Substitutions in an antibody Fv against a SinR family protein

How does an antibody cover a surface where oily side chains lie among charged and polar ones? Burying hydrocarbon is generally favorable, but a polar group stripped of water needs a new partner. This site on a SinR family protein from Jiangella, made of helical surface and adjoining loops, poses both problems at once.

Target: MAMMLVSYDAHTPGHSYDHLLDALEGFGAYWHCLDSTWLVETRMSITQVRDSLWLHMHPDDELLVVDVTGAPASWVGFTRECGDWLRDNLDRPGQT

Starting Fv: VH: QVQLQESGPGLVKPSQTLSLTCSFSGFSDPFALMIVGWIRQPSGKGLEWLAYILHDNSAHYNPSLKSRLTISKDTSKNQVSLKITSVTAADTAVYFCARIEDLVFRYWGQGTLVTVSS VL: DIQMTQSTSSLSASVGDRVTITCRASQRLKKMLAWYQQKPGKAVKLLIYYADKLQSGVPSRFSGSGSGTDYTLTISSLQQEDFATYFCQQYYSSRYTFGQGTKLEIK

This is the structural model for those sequences.
């Protein structure tokens, strides 16, 4: 299993992003406590994640996927629920 | 080492439903995660994309045919299927399945000819 | 839809020649263009993607170039196994479209 950080600018007028959001929520474990940044746990390769999300997006959008498996992480300003998820699901939670 | 093989009826009568299957073998990564598409080529003509299906079973169709097309994935059989309803002679073509990687058709099957004739 | 035009339907050349096949799009593609090789009765082969990236296992005599609306496939030293039909394909839009093909005939 890998942890992927997904960030996008999905703002093309007239395009529906419902399928993109459904795809992101369709990963097993996911975190969405920022507007356009998710963490998703997956067995997909980074290019498979990118391709499967991009095919729901418009050519004028932007998408970034980063494999953050095993990376140290630190955070501030989230609700307890959002922060607890990060502590419980990331490999190297270094905050607090 | 992904191998794709199309299977189809060879001959179909007008107004019937054309059913095609793409079987995957010799692959090292999970079939359930693959993006698979269908492309056709009428005799003496160019290639026409028909549909693709994502890992989450989301289906995308060529709008010119979308009311007649259904794509589905059976992960227990490592198969993707395409159905085309109400066929006419215009649906006579070689049909290819292909795996999409990096947004391109990276690996193709050898194609299967379907003839629509009364 | 993005229309893809290959102005040359067939091209003849000799083994050892440098061959260039062209493809024009009806709008800019941001280099999201692929080249394929088709031989009768065989699986289609991807040669080039992202306009200029060589697919694994494809001989280095194949190269791609271009940007915007104008793209080319080049075979630097034609081999006997290179006779085939070559298609360009845009993937900038999720509604994929192909050029009509250029048949390369060996003299």
């Amino acid at each position: 299993m890998a942890m992927m950080l997904v960030s996008y600018d999905a703002h093309t007028p007239g395009h529906s992003y419902d399928h993109l959001l459904d795809a992101l929520e369709g990963f097993g474990a996911y975190w969405h406590c920022l507007d356009s940044t998710w963490l998703v746990e997956t067995r997909m390769s980074i290019t498979q994640v990118r391709d499967s999300l991009w095919l729901h997006m418009h050519p004028d959008d932007e998408l970034l996927v980063v494999d953050v498996t095993g990376a140290p992480a630190s955070w501030v300003g989230f609700t307890r629920e959002c922060g607890d998820w990060l502590r419980d699901n990331l490999d190297r939670p270094g905050q607090t | 080492q992904v191998q794709l093989q199309e299977s189809g009826p060879g001959l179909v009568k007008p107004s019937q439903t054309l059913s095609l299957t793409c079987s995957f073998s010799g692959f090292s990564d999970p079939f359930a995660l693959m993006i698979v598409g269908w492309i056709r080529q009428p005799s003496g003509k160019g290639l026409e994309w028909l549909a693709y299906i994502l890992h989450d079973n989301s289906a995308h169709y060529n709008p010119s045919l979308k009311s007649r097309l259904t794509i589905s994935k059976d992960t227990s059989k490592n198969q993707v299927s395409l159905k085309i309803t109400s066929v006419t002679a215009a649906d006579t073509a070689v049909y290819f399945c292909a795996r999409i990687e990096d947004l391109v058709f990276r690996y193709w099957g050898q194609g299967t000819l379907v003839t629509v004739s009364s | 839809d993005i229309q893809m035009t290959q102005s040359t339907s067939s091209l003849s050349a000799s083994v050892g020649d440098r061959v260039t096949i062209t493809c024009r799009a009806s709008q800019r593609l941001k280099k999201m263009l692929a080249w394929y090789q088709q031989k009768p009765g065989k699986a289609v082969k991807l040669l080039i993607y992202y306009a200029d990236k060589l697919q694994s296992g494809v001989p280095s005599r194949f190269s791609g170039s271009g940007s915007g609306t104008d793209y080319t496939l080049t075979i630097s030293s034609l081999q006997q196994e290179d006779f085939a039909t070559y298609f360009c394909q845009q993937y900038y839009s999720s509604r994929y479209t192909f050029g009509q093909g250029t048949k390369l005939e060996i003299k």

All structures and outcomes here are computed, and none of these antibodies has been made or assayed. Residues are numbered sequentially along each chain, without an antibody numbering scheme. Each mutant is compared with the working design, the best so far, beginning with the starting Fv.

What happens when light-chain p.Tyr92Trp enlarges an aromatic ring in CDR-L3?

Result: The mutant ranks worse. Tyrosine rests against target Pro59 and hydrogen-bonds to target Asp60, whereas the tryptophan mutant cannot be placed reliably. The indole may be too bulky, and tyrosine stays.

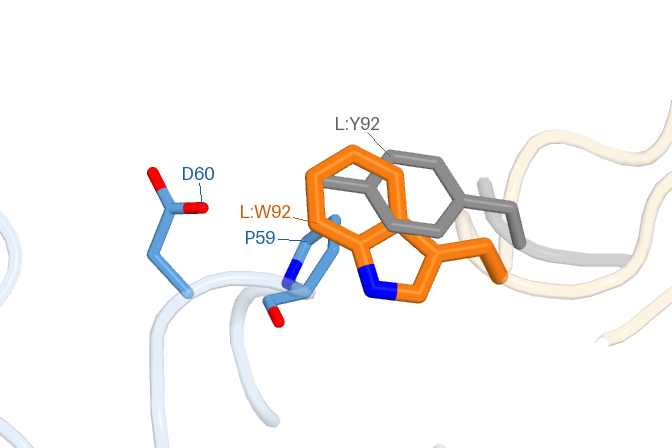
Light-chain p.Tyr92Trp, with the old side chain gray, the new one orange, and target Pro59 and Asp60 blue. Here and below, any dashes link polar atoms that lie close in one sampled model; the discussion ignores those that don't recur across predictions.

How does heavy-chain p.Leu33Phe, in CDR-H1, fare?

Result: It ranks far better and becomes the working design. Leucine packs against target Met44 alone, while phenylalanine also reaches target Arg43, plausibly because a flat ring can lie along both long side chains. Elsewhere, heavy-chain His55 gains a hydrogen bond to target Ser52, and heavy-chain Leu103 loses its backbone bond to target Asp51.

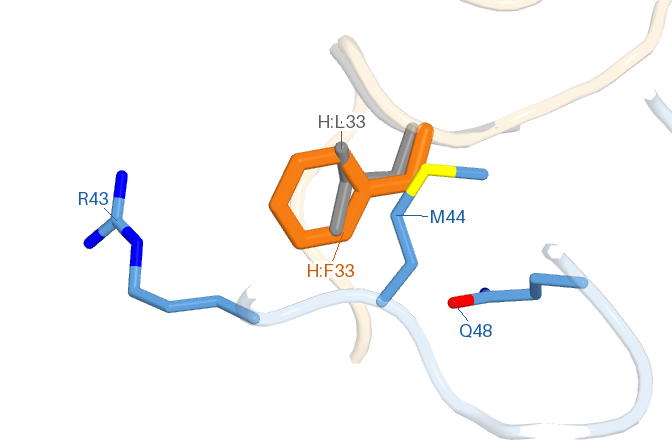
Heavy-chain p.Leu33Phe beside target Arg43, Met44 and Gln48.

Does the extra methylene of heavy-chain p.Asp29Glu matter in CDR-H1?

Result: The ranking is about the same, so aspartate remains. Either carboxylate hydrogen-bonds to target Gln48, suggesting that this contact tolerates some variation in reach.

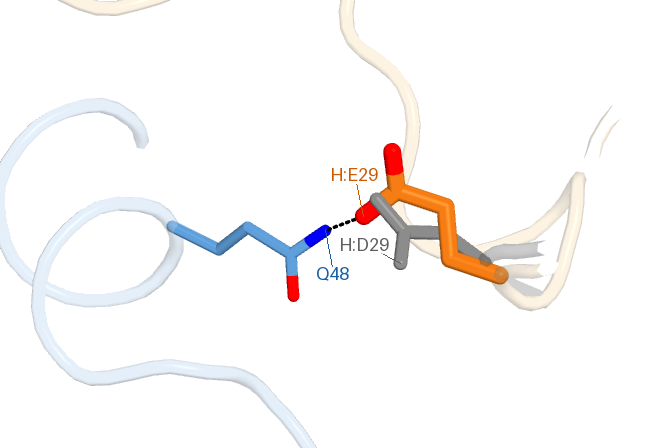
Heavy-chain p.Asp29Glu with target Gln48.

What does heavy-chain p.Leu54Tyr do in CDR-H2?

Result: This mutant ranks far worse and is set aside. Tyrosine keeps leucine's packing against target Leu55 and His56 and adds a hydrogen bond to the backbone of that Leu55. The contacts do not explain the drop, though the larger ring may fit awkwardly.

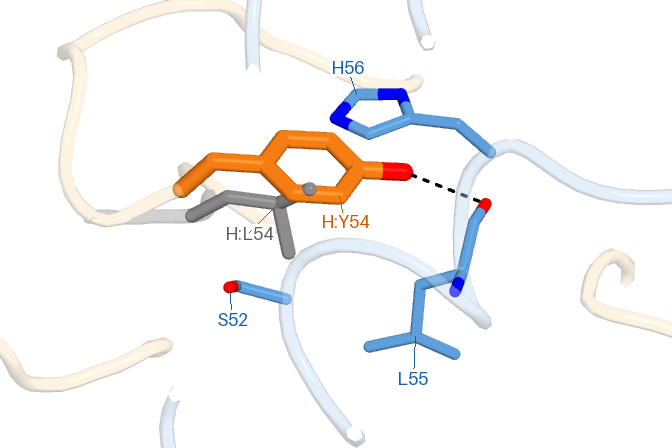
Heavy-chain p.Leu54Tyr near target Ser52, Leu55 and His56.

What if light-chain p.Tyr92Met exchanges the CDR-L3 ring for a flexible chain?

Result: It ranks about level, and tyrosine is retained. Both residues lie against target Pro59. Heavy-chain Leu103 regains its backbone bond to target Asp51 and light-chain Lys30 hydrogen-bonds to the backbone of target Pro59, without a clear net benefit.

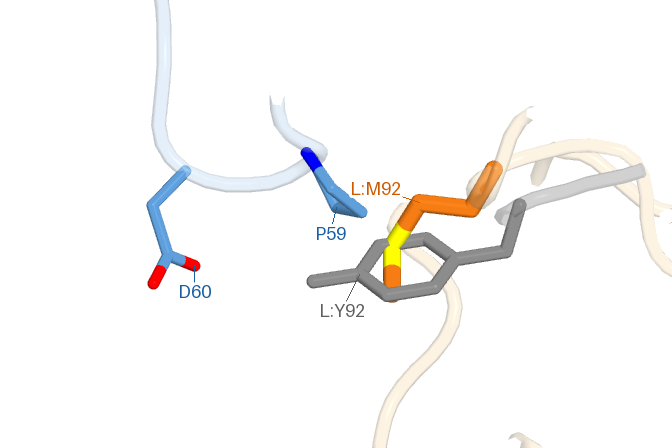
Light-chain p.Tyr92Met alongside target Pro59 and Asp60.

How does CDR-H3 respond to heavy-chain p.Leu103Tyr?

Result: The design ranks far worse, so leucine stays. Leucine nestles against target Asp51, Trp54 and Leu55 on one face of a helix. With tyrosine, no dependable arrangement emerges, perhaps because a long, rigid ring cannot fit that space.

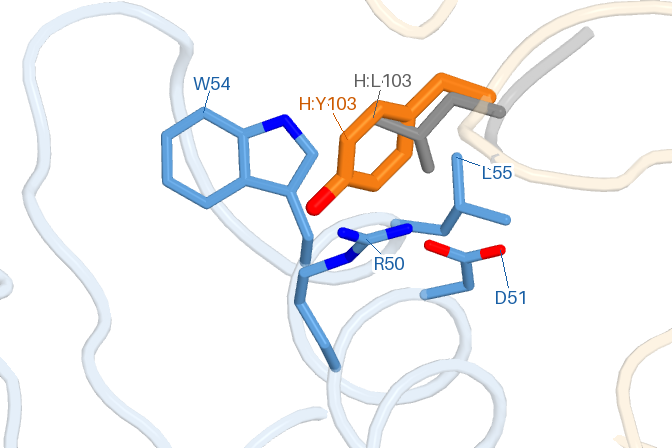
Heavy-chain p.Leu103Tyr with target Arg50, Asp51, Trp54 and Leu55.

What comes of adding a methyl group in CDR-H2 through heavy-chain p.Ser58Thr?

Result: The rank is essentially unchanged, and serine is kept. Serine only grazes target His56, while threonine packs against target His19 and His56. This added contact appears to count for little.

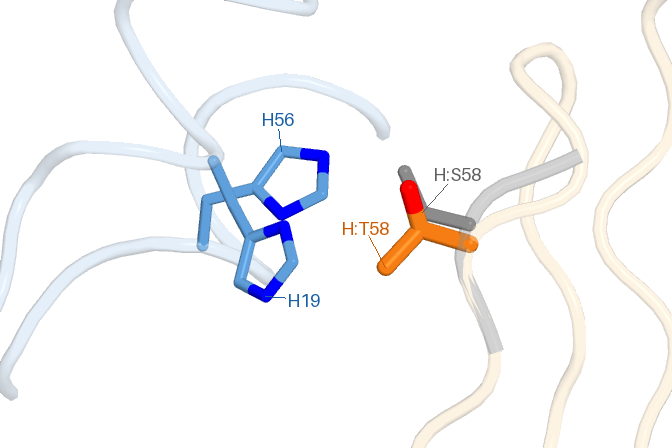
Heavy-chain p.Ser58Thr near target His19 and His56.

And a charge reversal in CDR-H3, heavy-chain p.Glu101Lys?

Result: It ranks about the same and is not carried forward. Lysine might seem a natural partner for target Asp51, but like glutamate it only brushes that residue and forms no salt bridge.

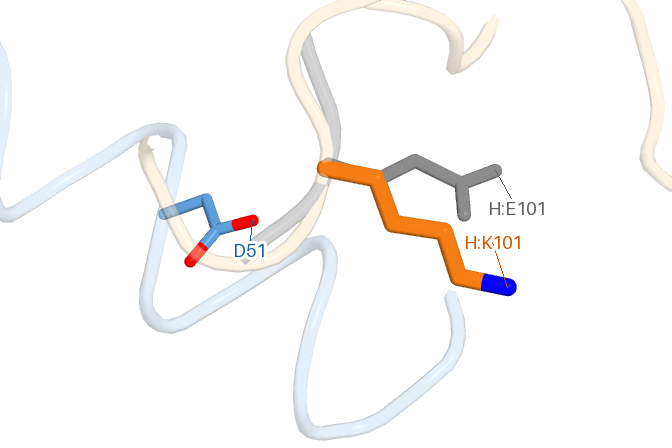
Heavy-chain p.Glu101Lys beside target Asp51.

Back in CDR-H1, how does heavy-chain p.Phe33Met compare?

Result: Methionine ranks worse, and phenylalanine holds its place. Both contact target Arg43 and Met44, so the partners alone do not explain the difference. A rigid ring may offer a broader face and give up less freedom on binding.

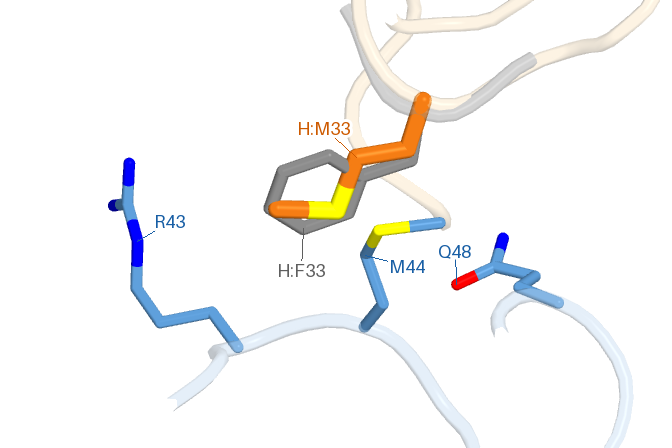
Heavy-chain p.Phe33Met with target Arg43, Met44 and Gln48.

What follows when heavy-chain p.Asp56Asn removes a charge from CDR-H2?

Result: The mutant ranks better and is the new working design. Aspartate hydrogen-bonds to target His56, whereas asparagine merely skims target Ala23 and His56. The bond from heavy-chain His55 to target Ser52 also disappears. Lost bonds cannot readily explain a gain, but a neutral amide may be cheaper to withdraw from water.

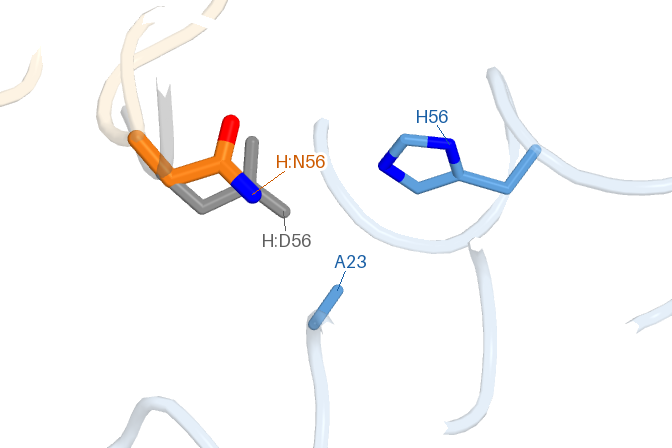
Heavy-chain p.Asp56Asn near target Ala23 and His56.

What if heavy-chain p.Phe33Gly removes that CDR-H1 side chain altogether?

Result: It ranks worse and is dropped. Packing against target Arg43 and Met44 gives way to faint contact with target Met44 and Gln48. Heavy-chain Asp29 and Pro30 gain contacts with target Gln48, and Pro30 with target Arg43, but these apparently cannot replace the ring.

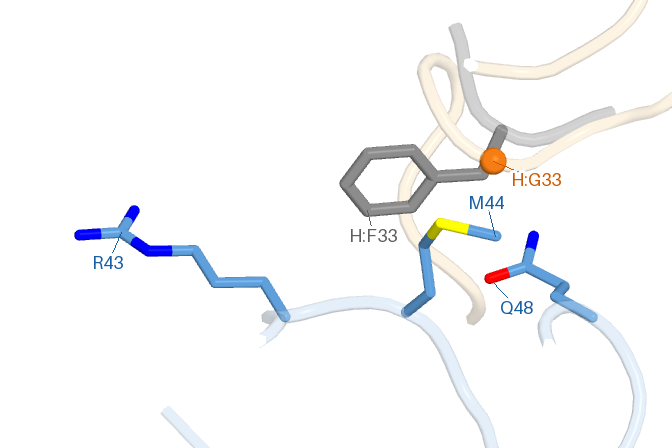
Heavy-chain p.Phe33Gly alongside target Arg43, Met44 and Gln48.

Where does light-chain p.Tyr92Val, with its short, branched side chain, leave CDR-L3?

Result: Valine ranks better and joins the working design. It gives up tyrosine's hydrogen bond to target Asp60, still lies against target Pro59, and makes a backbone hydrogen bond to target Trp54. Heavy-chain Leu103 recovers its backbone bond to target Asp51, and light-chain Lys30 bonds to the target backbone at Pro59 and Asp61. A compact residue may let the surrounding loops settle closer.

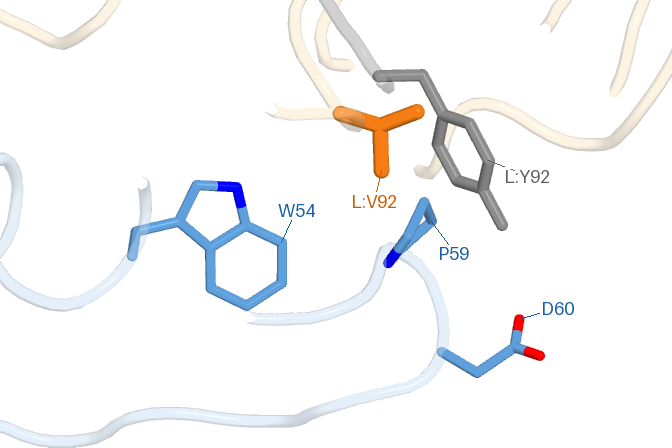
Light-chain p.Tyr92Val with target Trp54, Pro59 and Asp60.

What is the effect of heavy-chain p.Leu103Asp, which puts a carboxylate into CDR-H3?

Result: The mutant ranks far worse, and leucine remains. Leucine supplies a backbone bond to target Asp51 and packing against target Asp51, Trp54 and Leu55, while the aspartate complex cannot be modelled with confidence. An acid probably suits neither the oily surface nor the neighboring negative charge.

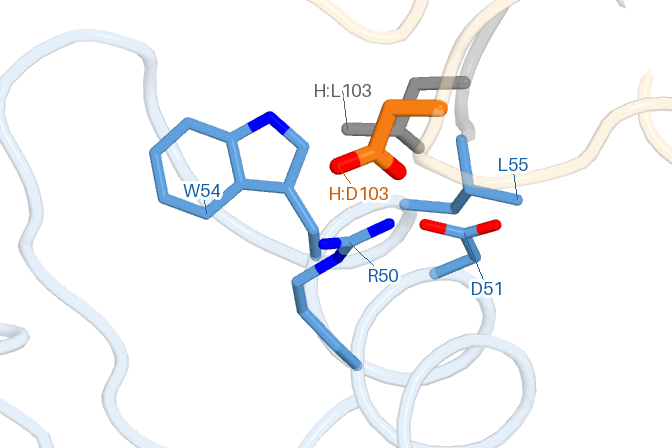
Heavy-chain p.Leu103Asp near target Arg50, Asp51, Trp54 and Leu55.

Does light-chain p.Tyr96Arg, in CDR-L3, make a difference?

Result: It ranks far worse and is discarded. Both residues make only glancing contact with target Leu55, so direct contacts leave this unexplained. Tyrosine may help support the neighboring loops in a way that arginine cannot.

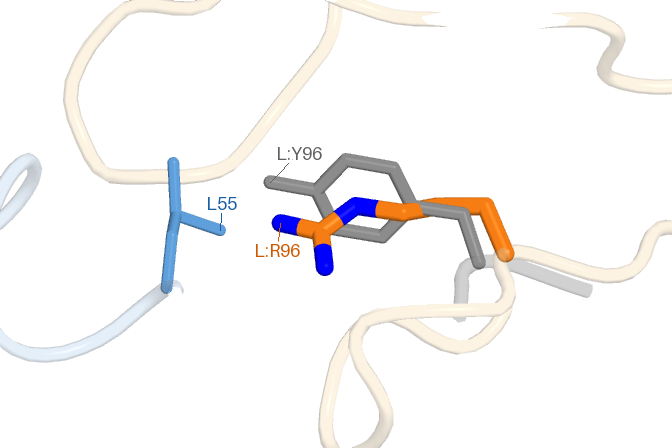
Light-chain p.Tyr96Arg beside target Leu55.

How does CDR-L1 take to light-chain p.Met32Phe?

Result: Phenylalanine ranks far worse, so methionine is kept. Methionine leans on target Trp54, but the ring finds no lasting contact. Hydrogen bonds also vanish between heavy-chain Leu103 and target Asp51, light-chain Lys30 and target Asp61, and light-chain Val92 and target Trp54. The stiffer side chain may push its neighbors out of position.

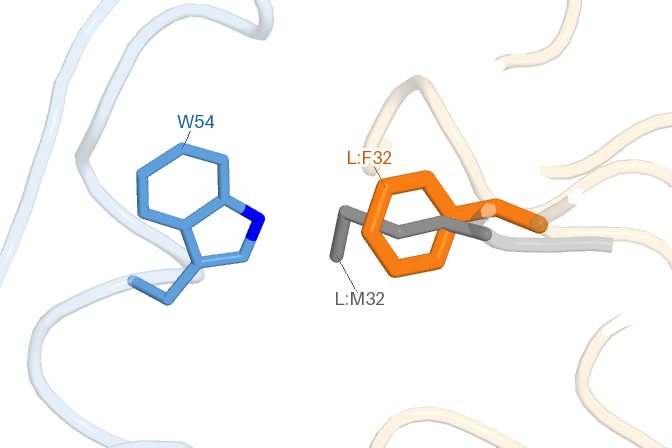
Light-chain p.Met32Phe with target Trp54.

What about lengthening a CDR-L3 side chain with light-chain p.Ser93Met?

Result: This ranks worse, and serine stays. Methionine packs against target Pro59, which serine hardly reaches. However, light-chain Met32 loses its packing against target Trp54, and the bonds from heavy-chain Leu103 to target Asp51 and light-chain Lys30 to target Asp61 break. The local gain seems to cost the wider fit.

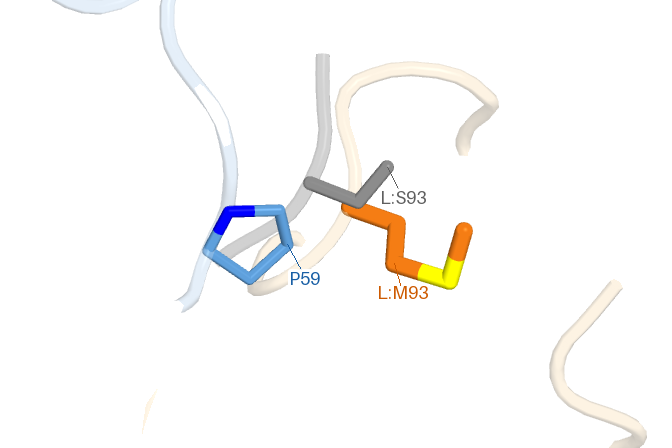
Light-chain p.Ser93Met near target Pro59.

The best design overall combines heavy-chain p.Leu33Phe + p.Asp56Asn with light-chain p.Tyr92Val. It ranks far better than the starting Fv, and its interface is predicted with confidence.

Final Fv: VH: QVQLQESGPGLVKPSQTLSLTCSFSGFSDPFAFMIVGWIRQPSGKGLEWLAYILHNNSAHYNPSLKSRLTISKDTSKNQVSLKITSVTAADTAVYFCARIEDLVFRYWGQGTLVTVSS VL: DIQMTQSTSSLSASVGDRVTITCRASQRLKKMLAWYQQKPGKAVKLLIYYADKLQSGVPSRFSGSGSGTDYTLTISSLQQEDFATYFCQQYVSSRYTFGQGTKLEIK

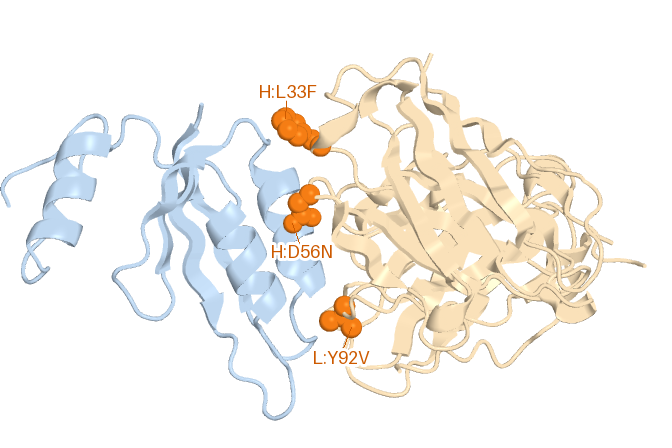
The whole final complex, with the target pale blue, the binder pale orange, and side chains that differ from the start as orange spheres.

What, then, does this target want? The predictions favor closely fitted hydrophobic cover for the helix bearing target Trp54 and Leu55. Leucines at heavy-chain 54 and 103 and a flexible methionine at light-chain 32 provide it, alongside contacts from heavy-chain Ile35 and Tyr52 and light-chain Ser94. At the target's loops, they favor an aromatic ring at heavy-chain 33 against target Arg43 and Met44, and a compact valine at light-chain 92 against target Pro59. The modelled polar links include a salt bridge from heavy-chain Asp102 to target Arg50, a hydrogen bond from an acid at heavy-chain 29 to target Gln48, and bonds from light-chain Lys30 to the target backbone. Neutral asparagine is preferred to aspartate at heavy-chain 56.

The predictions disfavor tyrosine at heavy-chain 54 or 103, aspartate at heavy-chain 103, and, on the light chain, phenylalanine at 32, tryptophan at 92, methionine at 93 and arginine at 96. An extra contact alone does not ensure better predicted binding, so each side chain is best judged together with its effect on its neighbors.